# Tuning a nanobody against a bacterial DUF86 protein

A helical lysine stood out at this site on a bacterial DUF86 domain-containing protein. It offered the starting nanobody both a charged tip to pair with and a long carbon chain to lean on.

Target sequence: MFRDKSSLIDILNSCESIERFIRNKSKNDFYNDEMMQEAVIRKIEIIGEASNRVSEDLKNRFPDFPWKKMRAMRNIMIHMYDELELDIVWETANNDIPLLRNRMKEIIPLVEE

Starting nanobody: EVQLVESGGGLVQPGGSLRLSCAASGFTFSDYAMSWVRQAPGKGLEWIGRIWVTGSTNYNPSLKSLVTISRDNSKNTLYLQMNSLRAEDTATYYCAKHEKLLLGSRNPLEDIDYWGQGTTVTVSS

The two are predicted to dock like this:
Amino acid sequence: MFRDKSSLIDILNSCESIERFIRNKSKNDFYNDEMMQEAVIRKIEIIGEASNRVSEDLKNRFPDFPWKKMRAMRNIMIHMYDELELDIVWETANNDIPLLRNRMKEIIPLVEE
Amino acid sequence: EVQLVESGGGLVQPGGSLRLSCAASGFTFSDYAMSWVRQAPGKGLEWIGRIWVTGSTNYNPSLKSLVTISRDNSKNTLYLQMNSLRAEDTATYYCAKHEKLLLGSRNPLEDIDYWGQGTTVTVSS
Repeated sequence: MFRDKSSLIDILNSCESIERFIRNKSKNDFYNDEMMQEAVIRKIEIIGEASNRVSEDLKNRFPDFPWKKMRAMRNIMIHMYDELELDIVWETANNDIPLLRNRMKEIIPLVEE
Repeated sequence: EVQLVESGGGLVQPGGSLRLSCAASGFTFSDYAMSWVRQAPGKGLEWIGRIWVTGSTNYNPSLKSLVTISRDNSKNTLYLQMNSLRAEDTATYYCAKHEKLLLGSRNPLEDIDYWGQGTTVTVSS
């Protein structure tokens, strides 16, 4: 059992947690809830950390997937503008995470040994 | 085959207003976040703002009070409204298309995959 599959499962589980945290929430709800903000940010960082553990061999099998951006998610709190940071976190959680979750569901079965 | 064609540039007096347009083709416009970026003569690129697929916008804080970005998905058109223009707003203005997955990209300029040719705005004092 190699590290790649467990790393992808960590990504999937973190995506599902983020979706649960923001379910039935608006952007305004997110801006006014520091606990939700911290929970979402932490899960995004975990996604980035997990993607850093993925082997080059697996990345080469899925070259269209944005692996560089995935690793960069571990540093989501590094920002150019303070107000832009919360927008970026919300848009990542609301728009990108569902797409990433679906992609992980497609990739994970293909990694079986 | 992605094409982004800006228009509406020209000469404007300080304090004036201008609306730029960007006609998009070769992709499903409504599926992508879009940005405006400018470059003053001899300067680097300055990101102006982004409009998401949802219609939400966010802006460079230094320009927030001067600009409004909007989109019309039925016409595949992106707009930039600029008000209270100053000589320092003289620049080439570019329409830009983002990649589909942004994944918390910290620098909007890094996740742009197609650029327009630009339209020049000159603010004369």

All structures and binding effects here were predicted by computer, and none was measured at the bench. Numbering runs sequentially along each chain rather than by an antibody scheme.

That lysine, target K69, met E99, L101 and L103 in the binder's CDR3 loop, while W52 in CDR2 rested on target E91. Each variant was built on and compared with the parent, meaning the best design up to then.

## 1. L101Q/G104Q

In CDR3, L101 lay against target P66 and L99, with a backbone hydrogen bond to K69; G104 made a backbone hydrogen bond to target T92. The predicted effect on binding was strongly unfavorable.

No reliable pose emerged. A polar amide may have suited the nonpolar P66/L99 patch poorly, though either glutamine could have been responsible.

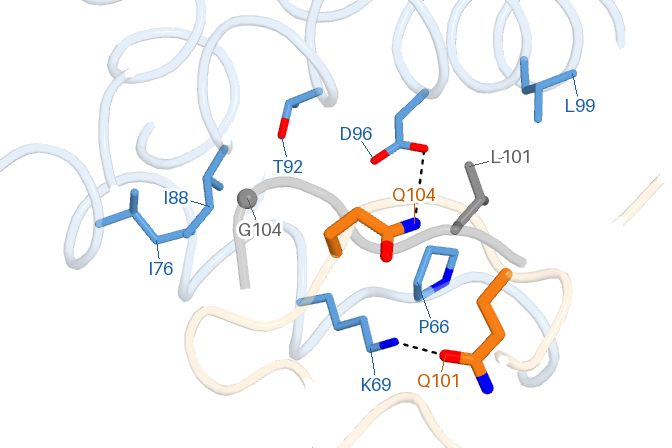
L101Q/G104Q near target P66, K69, T92 and L99, with old side chains gray, new ones orange and target residues blue. In every panel, a dashed line is a polar contact in that particular model; some don't hold up in repeat predictions, and the text doesn't count them.

## 2. W52K/L101V

Lysine replaced the CDR2 tryptophan on target E91, and valine shortened the leucine on target P66 and L99. The computed binding call was a large loss.

The nanobody could not be placed with confidence. Both replacements removed hydrophobic surface, which a positive charge near E91 apparently could not offset.

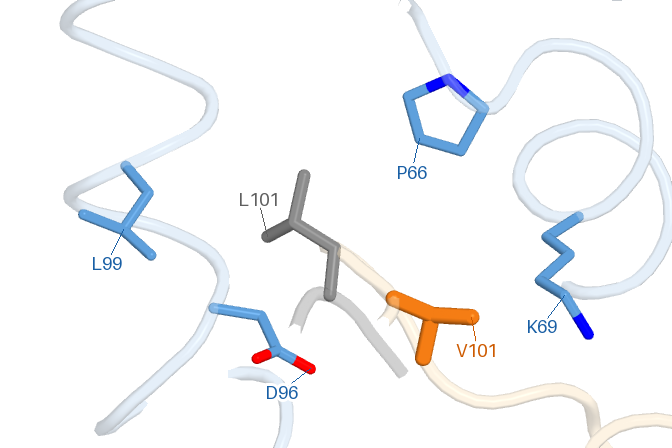
L101V beside target P66, K69, D96 and L99.

## 3. L101G/R106L

This pair removed the side chain on target P66 and L99 and replaced CDR3's R106, which only grazed target N75, I78, M80 and I88. Modeling suggested looser binding than the parent's.

The pose was uncertain, but glycine plausibly cost packing and made the loop floppier.

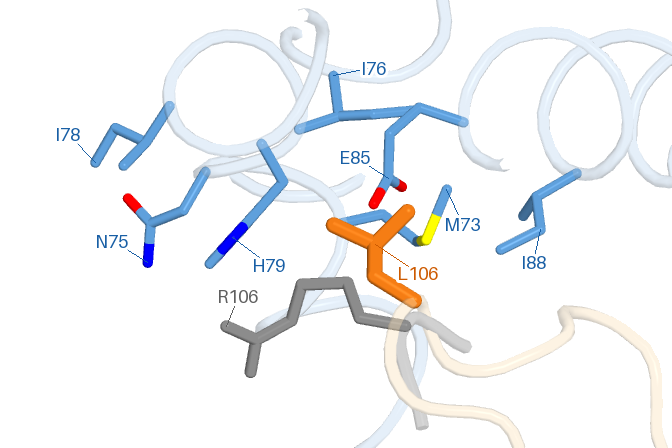
R106L near target N75, I76, I78 and I88.

## 4. L101F/L102D

An aromatic ring replaced the leucine on target P66 and L99, and an acid replaced neighboring L102, which brushed target K69 and D96. The result was predicted to be a poorer binder than the parent.

There was no dependable pose to inspect. Aspartate might have repelled target D96, but the two effects could not be separated.

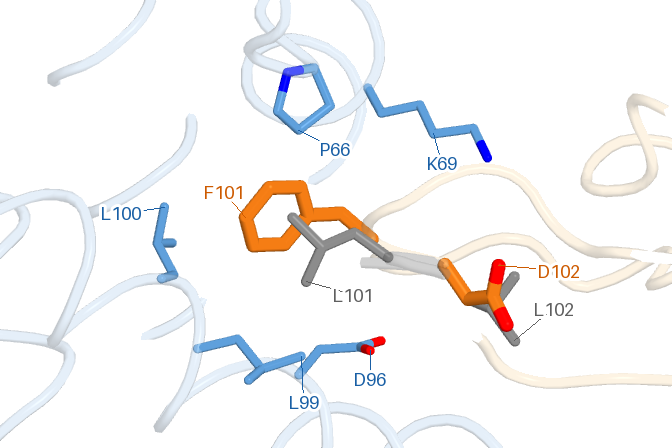
L101F/L102D with target P66, K69, D96 and L99.

## 5. E99R/R106Y

Binder E99 had formed a salt bridge with target K69, while R106 skimmed the surface around target I78. Checked in silico, the replacements looked like a downgrade.

No clear binding mode appeared. Reversing the charge opposite K69 probably turned attraction into repulsion, with the tyrosine's share unknown.

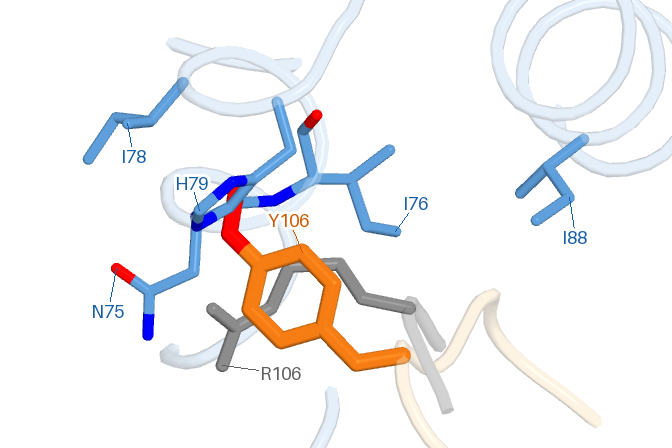
R106Y near target N75, I78, H79 and I88.

## 6. W52E/Y59H

Both positions lay in CDR2, where W52 touched target E91 and Y59 had no lasting contact. For target binding, the prediction was strongly unfavorable.

The complex was left unresolved, although placing a carboxylate beside the acidic E91 was a plausible cause.

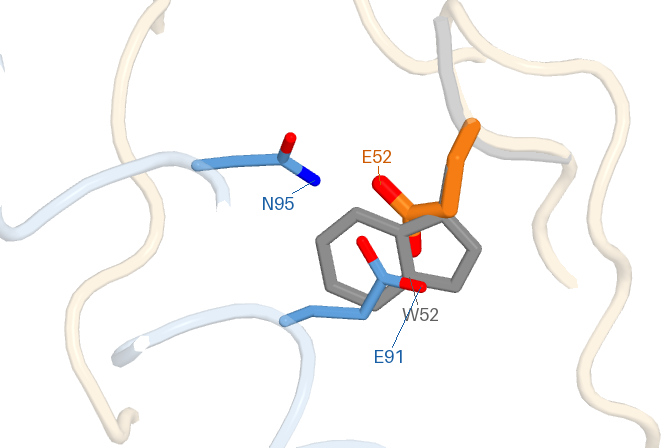
W52E laid onto the parent's pose, beside target E91 and N95.

## 7. L101V/L103R

Binder L101 covered target P66 and L99, and L103 nestled among target P66, K69, M70 and M73. The predicted call for replacing both was a heavy loss.

No convincing pose was found. Arginine would have brought a positive charge among methionines and next to a lysine, a likely mismatch. The starting design remained the parent.

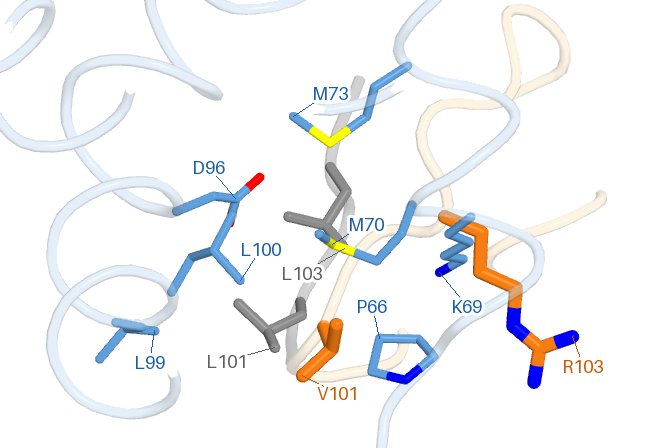
L101V/L103R overlaid on the parent's pose, with target P66, K69, M70, M73 and L99.

## 8. D31S/G104L

D31 in CDR1 had no stable contact, and G104 offered only its backbone hydrogen bond to target T92. The modeled complex suggested tighter binding, and this variant became the parent.

L104 kept that bond and packed against target M73, I76, I88, V89 and T92, while binder L102 gained a backbone hydrogen bond to target D96. Since S31 still had no steady partner, filling this hydrophobic pocket was the likelier explanation, though it was not tested alone.

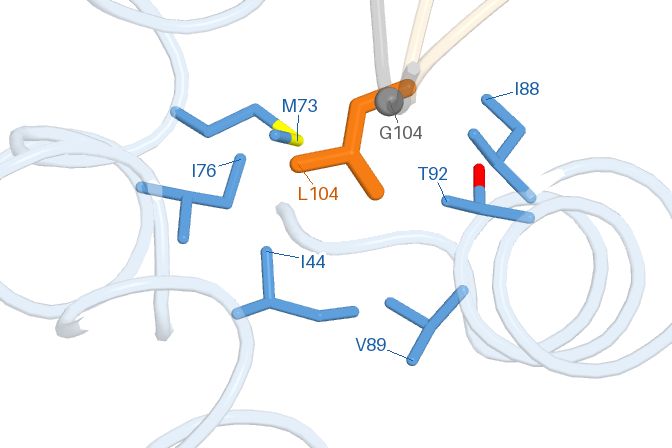
G104L among target M73, I76, I88, V89 and T92.

## 9. W52T/L101F

In this parent, W52 leaned on target E91 and N95, and L101 on target P66, D96 and L99. The pair was predicted to give a far better binder and was carried forward.

F101 contacted target F65, P66, L99 and L100, retaining the backbone bond to K69. T52 added target N94 to the old contacts. Binder R50 gained a salt bridge with target E91, and binder V53 gained packing and a backbone hydrogen bond with target N95. The smaller threonine may have let CDR2 settle closer while the ring filled out its patch. L101F had also appeared in variant 4, so its companions seemed to matter.

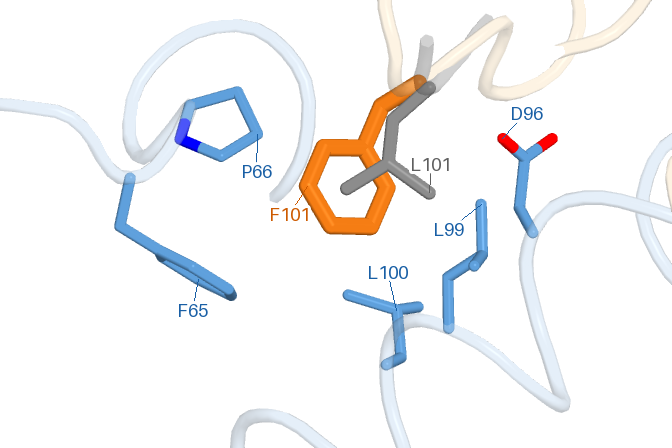
L101F against target F65, P66, L99 and L100.

## 10. T52F/L104P

Binder T52 sat on target E91, N94 and N95, and L104 occupied the pocket beside target T92. Computationally, replacing them looked like a major downgrade.

The pose shifted, F52 met target I88 and E91, and the recent binder R50 and V53 contacts vanished. P104 still reached the pocket but lost the T92 hydrogen bond, consistent with proline's missing backbone NH. Bulk at 52 probably contributed too.

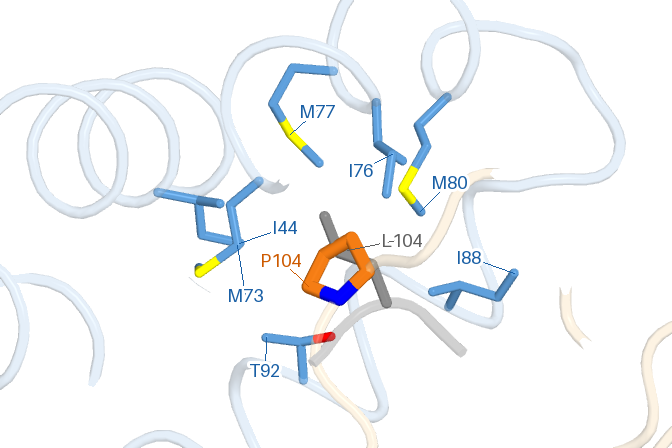
L104P near target M73, I76, M77, I88 and T92.

## 11. L102W/R106E

Binder L102 touched target E91 and N95 and bonded through its backbone to D96; R106 rested on target I88. Swapped into the parent, these replacements severely impaired predicted binding.

Without a trustworthy pose, the cause stayed open. Tryptophan might have crowded the loop, or glutamate might have been repelled by nearby target acids.

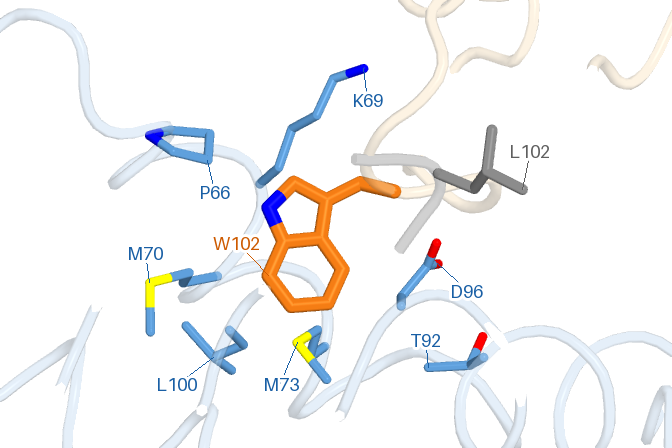
L102W with target K69, M73, T92 and D96.

## 12. T52W/L104G

Two starting residues returned, replacing the threonine on target E91, N94 and N95 and the leucine in the target's M73/I76 pocket. The modeled effect was strongly unfavorable.

G104 kept only the backbone bond to target T92. W52 touched target E91 and N95, but the pose moved and binder R50 and V53 again lost their contacts. As in variant 10, a large ring at 52 may have held CDR2 away, although position 104 changed both times.

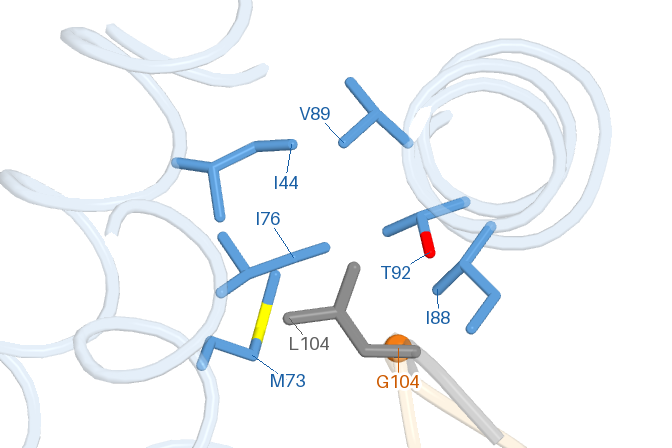
L104G among target M73, I76, I88, V89 and T92.

## 13. T54S/S56N

In CDR2, T54 hydrogen-bonded to the side chain and backbone of target N94, while S56 bonded to target W90 and touched N94. The computed call was a large loss.

S54 kept only the side-chain bond, and N56 lost W90 and scarcely reached N94. Binder V53 lost its bond to target N95, though binder R106 gained a salt bridge with target E83. This polar network seemed to need a precise fit.

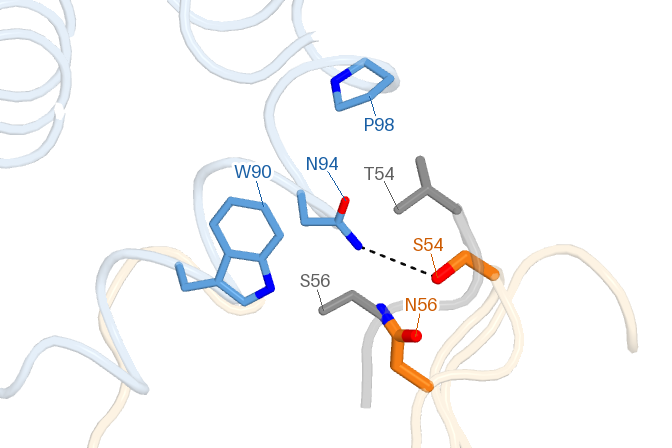
T54S/S56N beside target W90, N94 and P98.

## 14. A33R/L104W

A33 in CDR1 lightly brushed target N95, and L104 filled its pocket while bonding to target T92. The model suggested much looser binding than the parent's.

R33 formed a salt bridge with target D96, and W104 packed in the pocket without the T92 bond. Binder V53 lost its hold on target N95, and T54 its bond to the target N94 backbone. The larger side chains probably displaced more than they added.

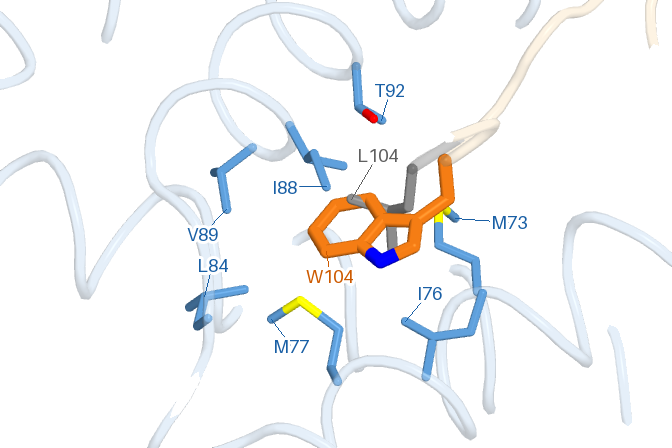
L104W among target M73, I76, M77, I88 and V89.

## 15. F101S/R106M

Binder F101 covered target F65, P66, L99 and L100, and R106 lay on target I88. The variant was predicted to bind far more poorly than the parent.

Its placement was unreliable. A small polar serine would have left the nonpolar patch uncovered, a likely cost whatever methionine did.

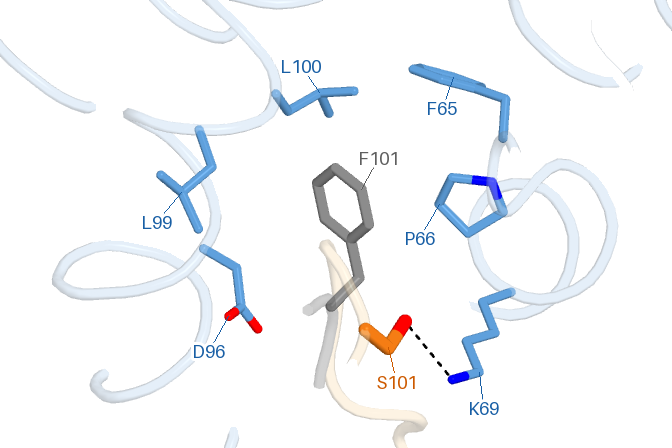
F101S facing target F65, P66, L99 and L100.

## 16. K100V/L103H

In CDR3, K100 touched target L99, while L103 sat among target P66, K69, M70, M73 and D96. In silico, this looked like a steep downgrade.

No settled pose resulted. Together with variant 7, this hinted that 103 tolerated polar side chains badly, though neither variant isolated it.

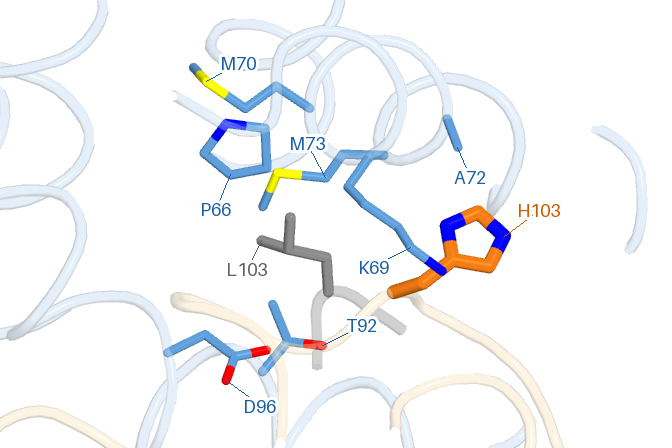
L103H near target P66, K69, M70, M73 and D96.

## 17. S31D/V53I

Binder S31 only skimmed target L99, while V53 packed against target N95 and made a backbone hydrogen bond to it. Introduced into the parent, the pair boosted predicted binding and was kept.

I53 retained those contacts and extended to target P98 and L99. Binder L104 also reached target M77, although T54 lost its bond to the target N94 backbone. D31 stayed peripheral, so isoleucine's extra carbon was the likelier contributor.

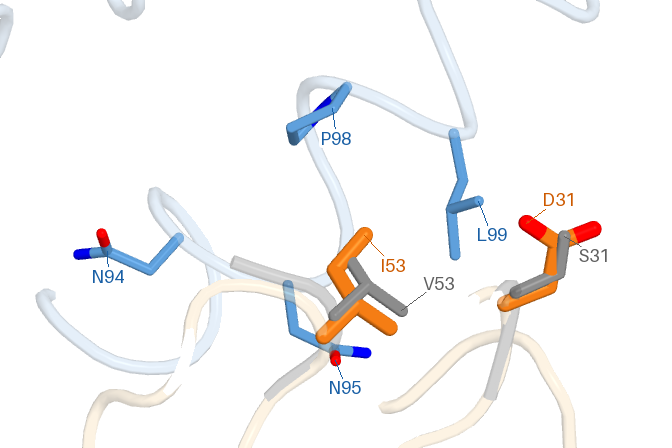
S31D/V53I with target N94, N95, P98 and L99.

## What this target wants from a binder

Variant 17 was the best overall. It carried W52T/V53I/L101F/G104L and was predicted to bind far better than the start, with a confidently modeled interface.

Final sequence: EVQLVESGGGLVQPGGSLRLSCAASGFTFSDYAMSWVRQAPGKGLEWIGRITITGSTNYNPSLKSLVTISRDNSKNTLYLQMNSLRAEDTATYYCAKHEKFLLLSRNPLEDIDYWGQGTTVTVSS

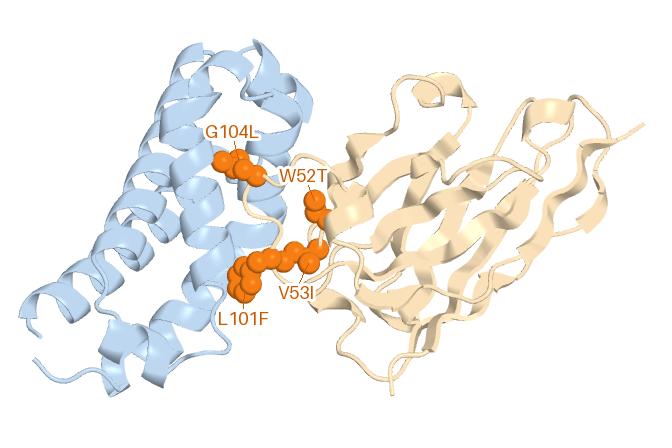
The final complex, with the target pale blue, the binder pale orange and side chains that differ from the start as orange spheres.

The predictions favored a hydrophobic stretch in CDR3: phenylalanine at 101 on target P66, L99 and L100, leucine at 103 by target M70 and M73, and leucine at 104 in the pocket around target I76 and V89. Backbone hydrogen bonds tied this stretch, including L102, to target K69, T92 and D96, while binder E99 and D111 paired with K69's charge.

In CDR2, they favored a compact threonine at 52, isoleucine at 53, and the hydroxyls of T54 and S56 facing target N94 and W90. Binder R50 paired with target E91, and binder T57 and N58 hydrogen-bonded to target K27.

Because replacements came in pairs, the warnings are inferences. The models disfavored small or polar residues at 101, polar ones at 103, charge reversal at 99, bulk or charge at 52, and glycine, proline or tryptophan in place of L104. New salt bridges did not rescue variants that disturbed the hydrogen bonds around target N94 and N95.